The target was a bacterial thiamine-binding protein domain-containing protein, with the sequence MAIVEISVAPLGTGEGGVSRYVAACVELVKASGLNYELTPMGTVIEGEIDELFPLLQRMHEAPFGMAAQRVSTLIKLDDRRDGAAHDLKGKVAVVEDRMKTHPNG

The starting nanobody, numbered sequentially along its chain, was EVQLVESGGGLVQTGGSLRLSCTASGSILTFIFTGWYRQVPGTQYELVAGIFLSGKIHYEDSVKGRFTISRDNAKNTLYLQMNSLKPEDTGMYYCAGLPIETAKQSWGQGTQVTVSS

Predicted structure:
Amino acid sequence: MAIVEISVAPLGTGEGGVSRYVAACVELVKASGLNYELTPMGTVIEGEIDELFPLLQRMHEAPFGMAAQRVSTLIKLDDRRDGAAHDLKGKVAVVEDRMKTHPNG
Amino acid sequence: EVQLVESGGGLVQTGGSLRLSCTASGSILTFIFTGWYRQVPGTQYELVAGIFLSGKIHYEDSVKGRFTISRDNAKNTLYLQMNSLKPEDTGMYYCAGLPIETAKQSWGQGTQVTVSS
């Protein structure tokens, strides 16, 4: 199970062009059925390597289908195979457990 | 593979209107983005207008207010209503879609739009 963070940045598009490329990438992630989270710096996606890499390729390609001429993409991949939980829900649950240890009433 | 076929191009005078159609051979909802592109020979393709799977619409600034894109999901057809046409709108118009499964742009054959002064 792996978690990836991807940031797709079309270059030389001028103002306003970034939003439509972000929308295309979000549409692709939604269509994949994988668990994901949007962040200010990109998109975090959970899945197996064989599911993730084809999706990442499609996300990088999508701006070109919308007339972009140059795309810079950053990908950070963390792949854990020692049997411990490695998913978005596990990371959120740790934060939630910390909040529960300090109840206000 | 889903194929795209354009129609509706032609010769029209400045200020006139045309309606382009693009019919998909299968479900148009297999594309995350479907749009119209245009090219004057010797230039790069320019996105004119597009519609996302979600229904969100994008227009190129030079056509806002004059062109309207729409999608009929039951007929698997994408439309471009072009009003107030200018000679600068002359070009080959292509329907193109970005398939969810491949990320490899699918292109139609193109339909010529010629706007005379």
């Amino acid at each position: 199970m792996a978690i990836v963070e991807i940031s797709v940045a079309p270059l030389g598009t001028g103002e306003g062009g970034v939003s439509r490329y972000v929308a295309a990438c979000v549409e692709l992630v939604k269509a994949s059925g994988l668990n994901y989270e949007l962040t200010p710096m990109g998109t975090v996606i959970e899945g197996e390597i064989d599911e993730l890499f084809p999706l990442l390729q499609r996300m990088h390609e999508a701006p070109f289908g919308m007339a972009a001429q140059r795309v810079s993409t950053l990908i950070k991949l963390d792949d854990r195979r020692d049997g411990a939980a490695h998913d978005l829900k596990g990371k959120v649950a740790v934060v939630e457990d910390r909040m529960k240890t300090h109840p206000n009433g | 593979e889903v194929q795209l076929v354009e129609s509706g191009g032609g010769l029209v005078q400045t200020g006139g209107s045309l309606r382009l159609s693009c019919t998909a051979s299968g479900s148009i909802l297999t594309f995350i983005f479907t749009g119209w592109y245009r090219q004057v020979p010797g230039t790069q393709y320019e996105l004119v207008a597009g519609i996302f799977l979600s229904g969100k619409i994008h227009y190129e600034d030079s056509v806002k207010g004059r062109f309207t894109i729409s999608r009929d999901n039951a007929k698997n057809t994408l439309y471009l209503q072009m009003n107030s046409l200018k000679p600068e709108d002359t070009g080959m118009y292509y329907c193109a879609g970005l398939p969810i499964e491949t990320a490899k742009q699918s292109w139609g054959q193109g339909t010529q739009v010629t706007v005379s002064s």

All structures and binding effects here were predicted by computer, not measured in a laboratory.

The first mutant, L53A+S54G, changed the nanobody's CDR2, where L53 grazed the target's E27 and S54 hydrogen-bonded to it through side chain and backbone. The pair was predicted to diminish binding. No reliable pose emerged; losing the serine hydroxyl and loosening the loop with glycine may both have mattered.

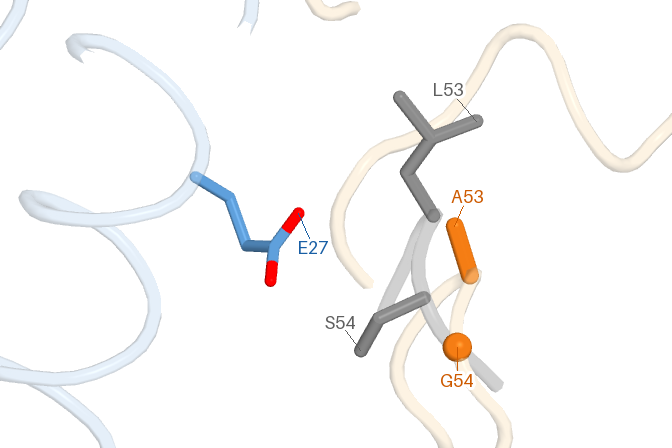
L53A+S54G near the target's E27, with old side chains gray, new ones orange and target residues blue. Here and below, any dashes link polar atoms that lie close in one sampled model; a bond that most other predictions lack is treated as absent in the text.

Back on the unchanged parent sequence, I32S+L53V altered L53 together with I32 of CDR1, which rested against the target's helical A24, E27 and L28. The predicted loss was large. The complex could not be modelled with confidence, plausibly because a small, polar serine covers that largely nonpolar patch poorly, though the valine may have contributed.

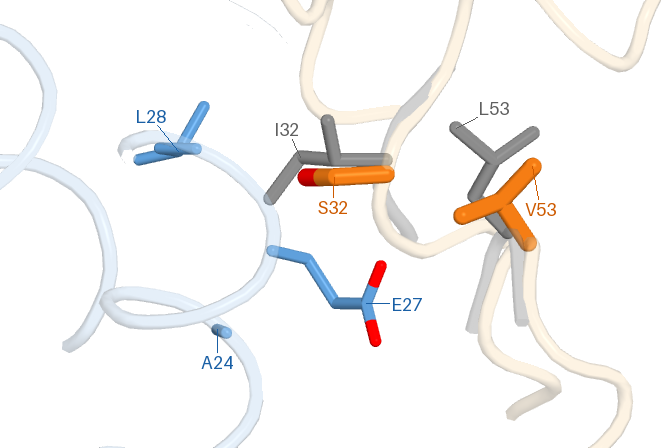
I32S+L53V beside target residues A24, E27 and L28.

F52L+L53P replaced L53 and its CDR2 neighbor F52, whose ring lay across the target's R20, A23, A24, E27 and M66. This mutant was predicted to diminish binding. Its placement was uncertain, but proline restricts the backbone and lacks an amide hydrogen, so it may have distorted the loop facing E27.

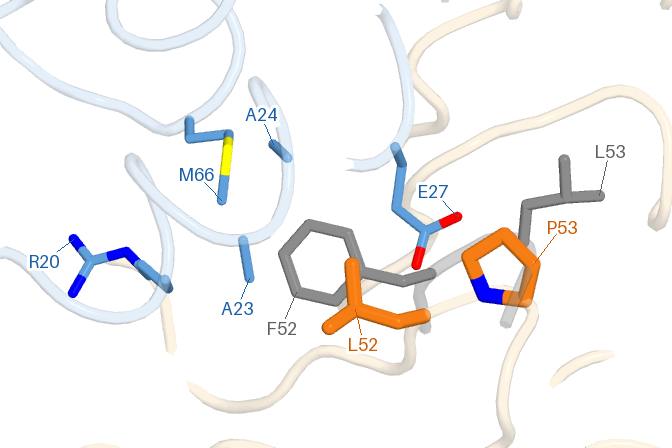
F52L+L53P with target residues R20, A23, A24, E27 and M66.

I32L swapped the isoleucine on the target's A24, E27 and L28 for its isomer. The result was a predicted loss. Leucine kept E27 and L28 but missed A24, and the nanobody's I100 slipped off the target's A31, suggesting that the different branching fitted less well in this parent sequence.

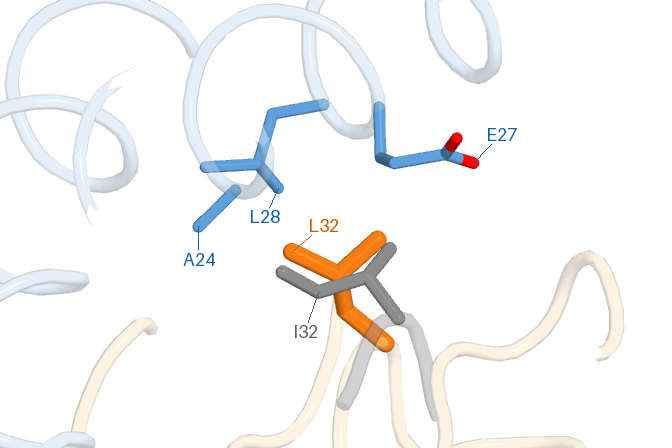
I32L against target residues A24, E27 and L28.

In F33I+Q105W, the substitutions fell on CDR1's F33, which leaned on the target's M66, and CDR3's Q105, which touched the target's G65 and hydrogen-bonded to its backbone. Binding was predicted to diminish sharply. Without a trustworthy pose, the cause could have been the missing ring at 33, the bulky tryptophan replacing an amide, or both.

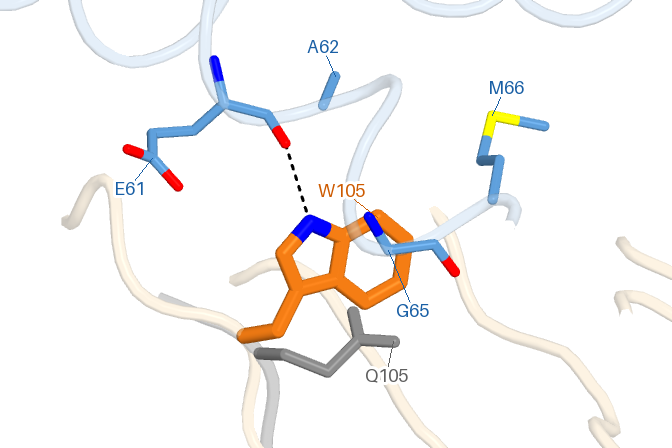
Q105W near target residues E61, A62, G65 and M66.

S54N exchanged the serine that held the target's E27 for a longer polar residue. It brought a predicted loss. Asparagine still bonded to E27, but the backbone hydrogen bond disappeared, as did the contact between the nanobody's F52 and E27. Although the nanobody's A103 picked up the target's Q57, the shorter serine probably let CDR2 sit closer.

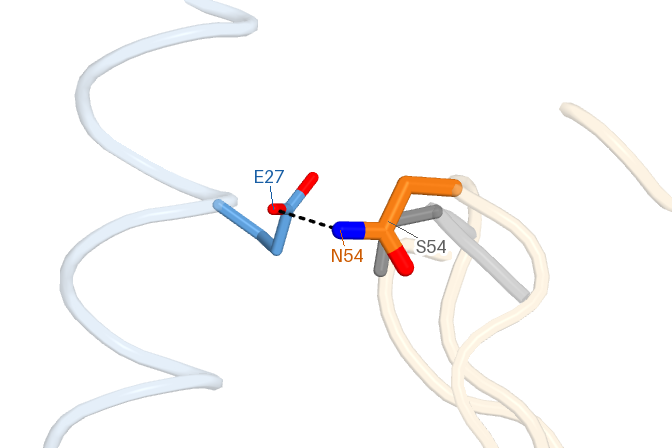
S54N next to the target's E27.

F52I put a branched aliphatic side chain where the ring had spanned the target's R20, A23, A24, E27 and M66. Predicted binding was essentially unchanged, and the parent sequence stayed. Isoleucine retained A23, A24 and M66, while the nanobody's L53 settled against E27 and its Y37 left M66. Apparently this position did not require an aromatic ring.

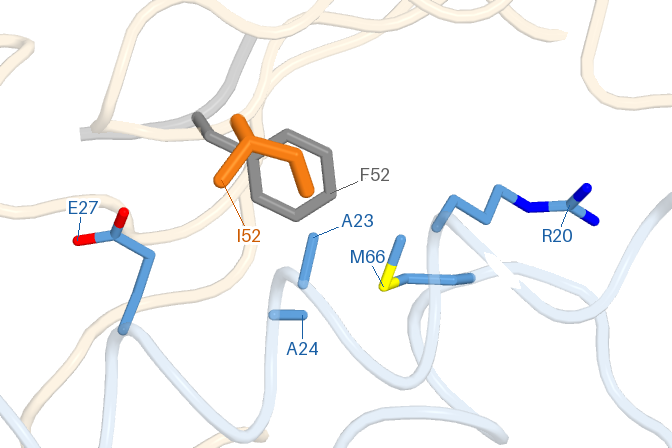
F52I among target residues R20, A23, A24, E27 and M66.

F52S+S54F traded the ring over the target's A23 and A24 with the serine bonded to its E27. A steep predicted loss followed. No dependable pose was found, but the swap presumably withdrew nonpolar cover from the alanines while offering the glutamate a side chain unable to hydrogen-bond.

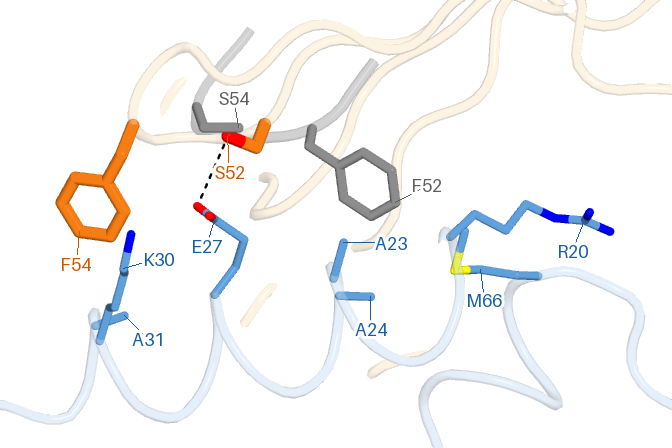
F52S+S54F with target residues including A23, A24, E27 and M66.

S54N+A103R combined the asparagine facing E27 with a substitution at CDR3's A103, which sat against the target's R58 and E61. Together they were predicted to diminish binding greatly. The pose was unresolved, but since S54N alone had cost less, arginine probably added to the damage, perhaps through crowding or repulsion from R58.

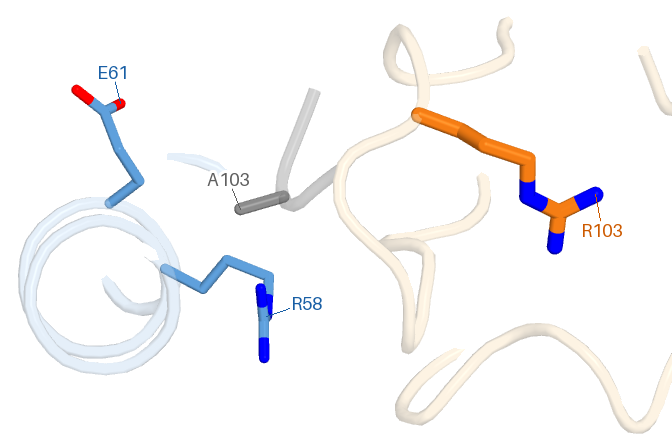
A103R laid onto the earlier design's pose, beside target residues R58 and E61.

I100V+A103E changed that same alanine along with CDR3's I100, which touched the target's A31 and bonded to its R58 through the nanobody backbone. This gave a predicted loss. With no credible pose, it remained unclear whether valine was too short or glutamate was unwelcome near the target's E61.

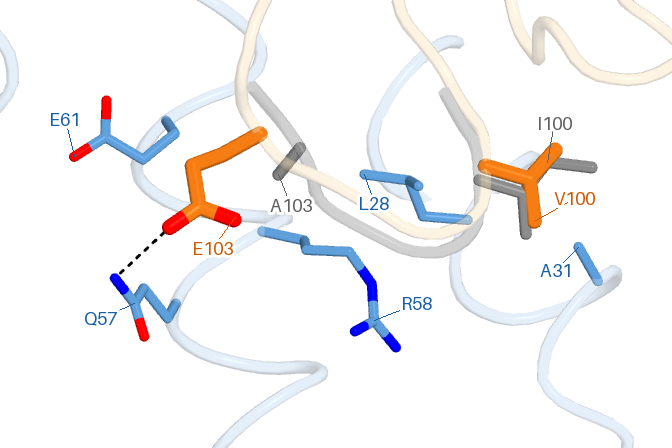
I100V+A103E near target residues L28, A31, Q57, R58 and E61.

F52L+H58Y changed the CDR2 ring over the target's A23 and A24, and the nanobody's H58, which lay against the target's R20. The combination was predicted to boost binding and became the parent sequence. Leucine contacted A23, A24 and E27, tyrosine kept R20, and the backbone of L53 gained a hydrogen bond to E27, although I32 lost A24 and Y37 lost M66. Leucine may have let the loop settle, and tyrosine is a good partner for arginine, but neither was tested alone.

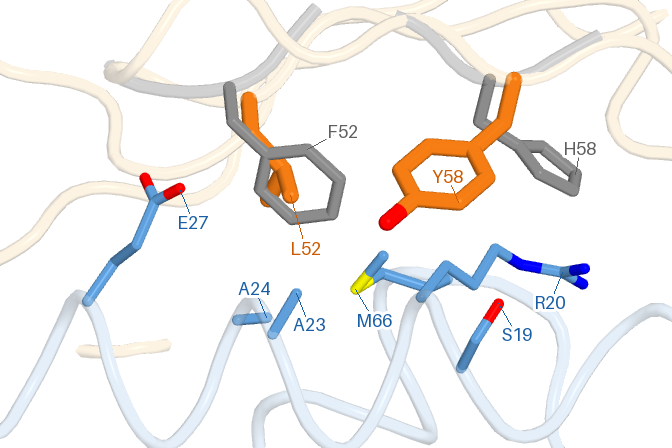
F52L+H58Y with target residues including R20, A23, A24 and E27.

Y58L+I100L placed leucines at the nanobody positions touching the target's R20 and A31. Relative to the new parent sequence, this was a predicted loss. Both contacts survived, as did the backbone bond from position 100 to the target's R58, so the contacts did not explain the result.

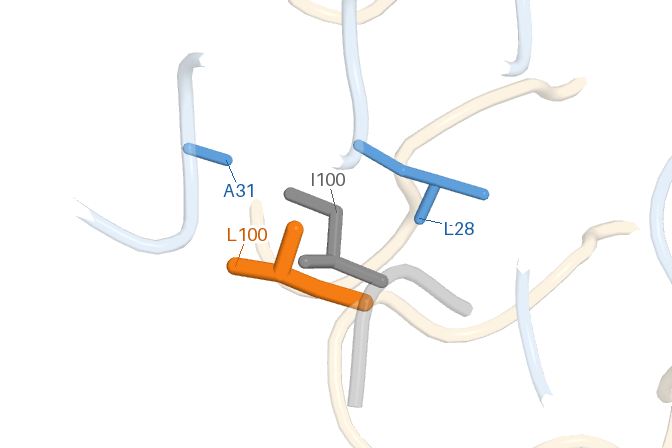
I100L beside target residues L28 and A31.

Y58W+I100W put tryptophans at those same positions, facing the target's R20 and A31. It was predicted to diminish binding. W58 stayed on R20 and W100 kept its backbone bond, but the A31 contact and L53's hydrogen bond to E27 vanished. The larger rings may have nudged the loops out of place.

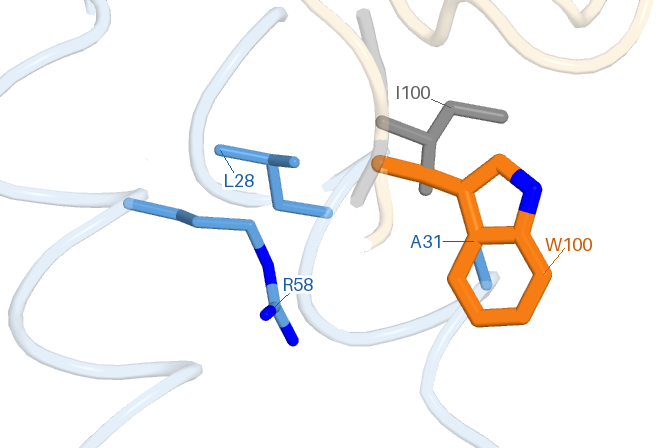
I100W near target residues L28, A31 and R58.

L52N introduced an amide where leucine covered the target's A23, A24 and E27. The predicted loss was severe. Asparagine only brushed A23, and although the nanobody's I32 regained A24, both L53 and S54 lost their hydrogen bonds to E27. Nonpolar packing at 52 thus seemed to support the polar contacts next door.

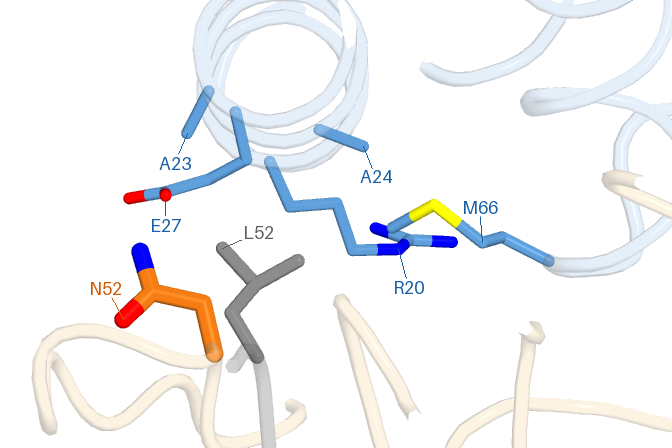
L52N with target residues R20, A23, A24, E27 and M66.

A103I enlarged the CDR3 alanine, which by now touched only the target's R58. It yielded a predicted gain and was carried forward. Isoleucine reached the target's Q57, R58 and E61, probably filling space along the hydrocarbon portions of these polar side chains without adding a charge.

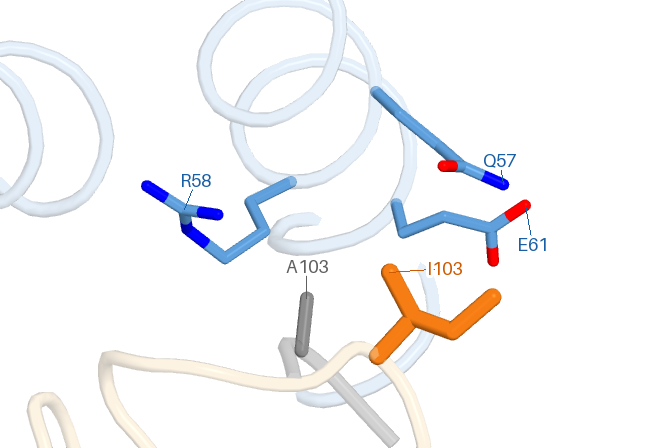
A103I against target residues Q57, R58 and E61.

I32N+Q105H replaced the isoleucine on the target's E27 and L28 and the glutamine bonded to the backbone of its G65. The mutant was predicted to diminish binding substantially. No convincing pose remained. As with serine earlier, a polar residue at 32 may have suited L28 poorly, though histidine could have shared the blame.

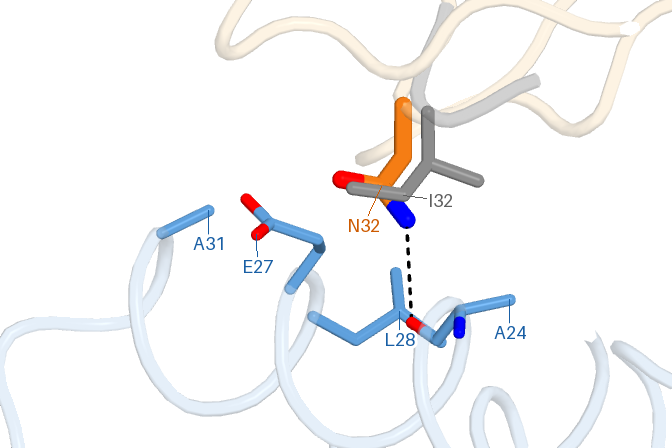
I32N near target residues A24, E27, L28 and A31.

I32L+Q105N revisited the same residues, on the target's E27 and L28 and at its G65. This pair was predicted to boost binding and was kept. L32 touched A24 as well as E27 and L28, and the shorter N105 preserved the bond to G65. In CDR3, L98 moved from the target's A62 to G65, while I103 left Q57 and gained L28 and A62. Because I32L alone had been a predicted loss, the gain probably depended on Q105N, the intervening substitutions, or both.

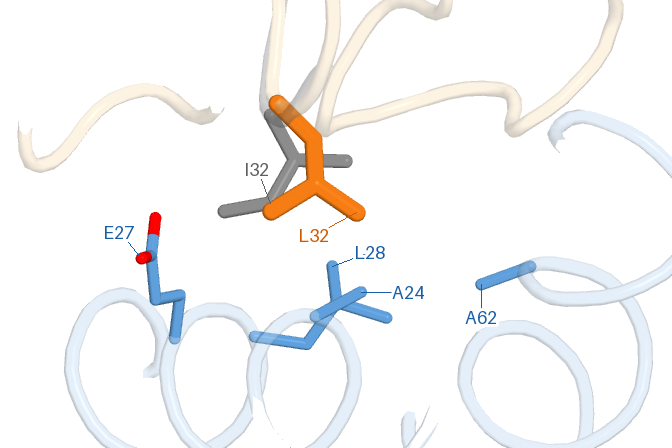
I32L with target residues A24, E27, L28 and A62.

The best design overall carried I32L+F52L+H58Y+A103I+Q105N, a large predicted gain over the start, with a confidently modelled interface. Its sequence was EVQLVESGGGLVQTGGSLRLSCTASGSILTFLFTGWYRQVPGTQYELVAGILLSGKIYYEDSVKGRFTISRDNAKNTLYLQMNSLKPEDTGMYYCAGLPIETIKNSWGQGTQVTVSS

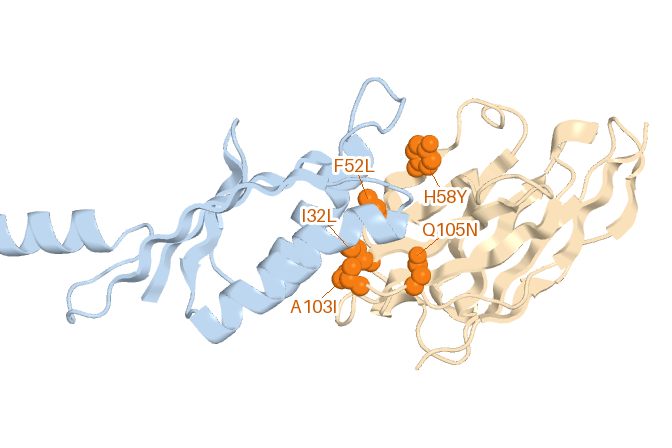
The whole final complex, with the target pale blue, the nanobody pale orange and side chains differing from the start as orange spheres.

For this mostly helical site, the predictions favored medium-sized aliphatic side chains at nanobody positions 32, 52 and 103. Leucines at 32 and 52 together covered the target's A23, A24 and L28, and isoleucine at 103 lay against its L28, R58, E61 and A62. The nanobody's F33 supplied a ring for the target's M66.

Around that packing, the favored design used a short serine at 54 and the CDR2 backbone to hold the target's E27, and tyrosine at 58 to contact and hydrogen-bond with its R20. The target's R58 met the backbone of I100 and formed a salt bridge with the nanobody's E101, while framework Y37 and the amide of N105 bonded to the backbone of the target's G65.

The predictions argued most clearly against a polar residue at 52 and against lengthening serine 54. More tentatively, since these came in pairs, they disfavored polar residues at 32, proline at 53, charges at 103 and bulky rings at 100 or 105.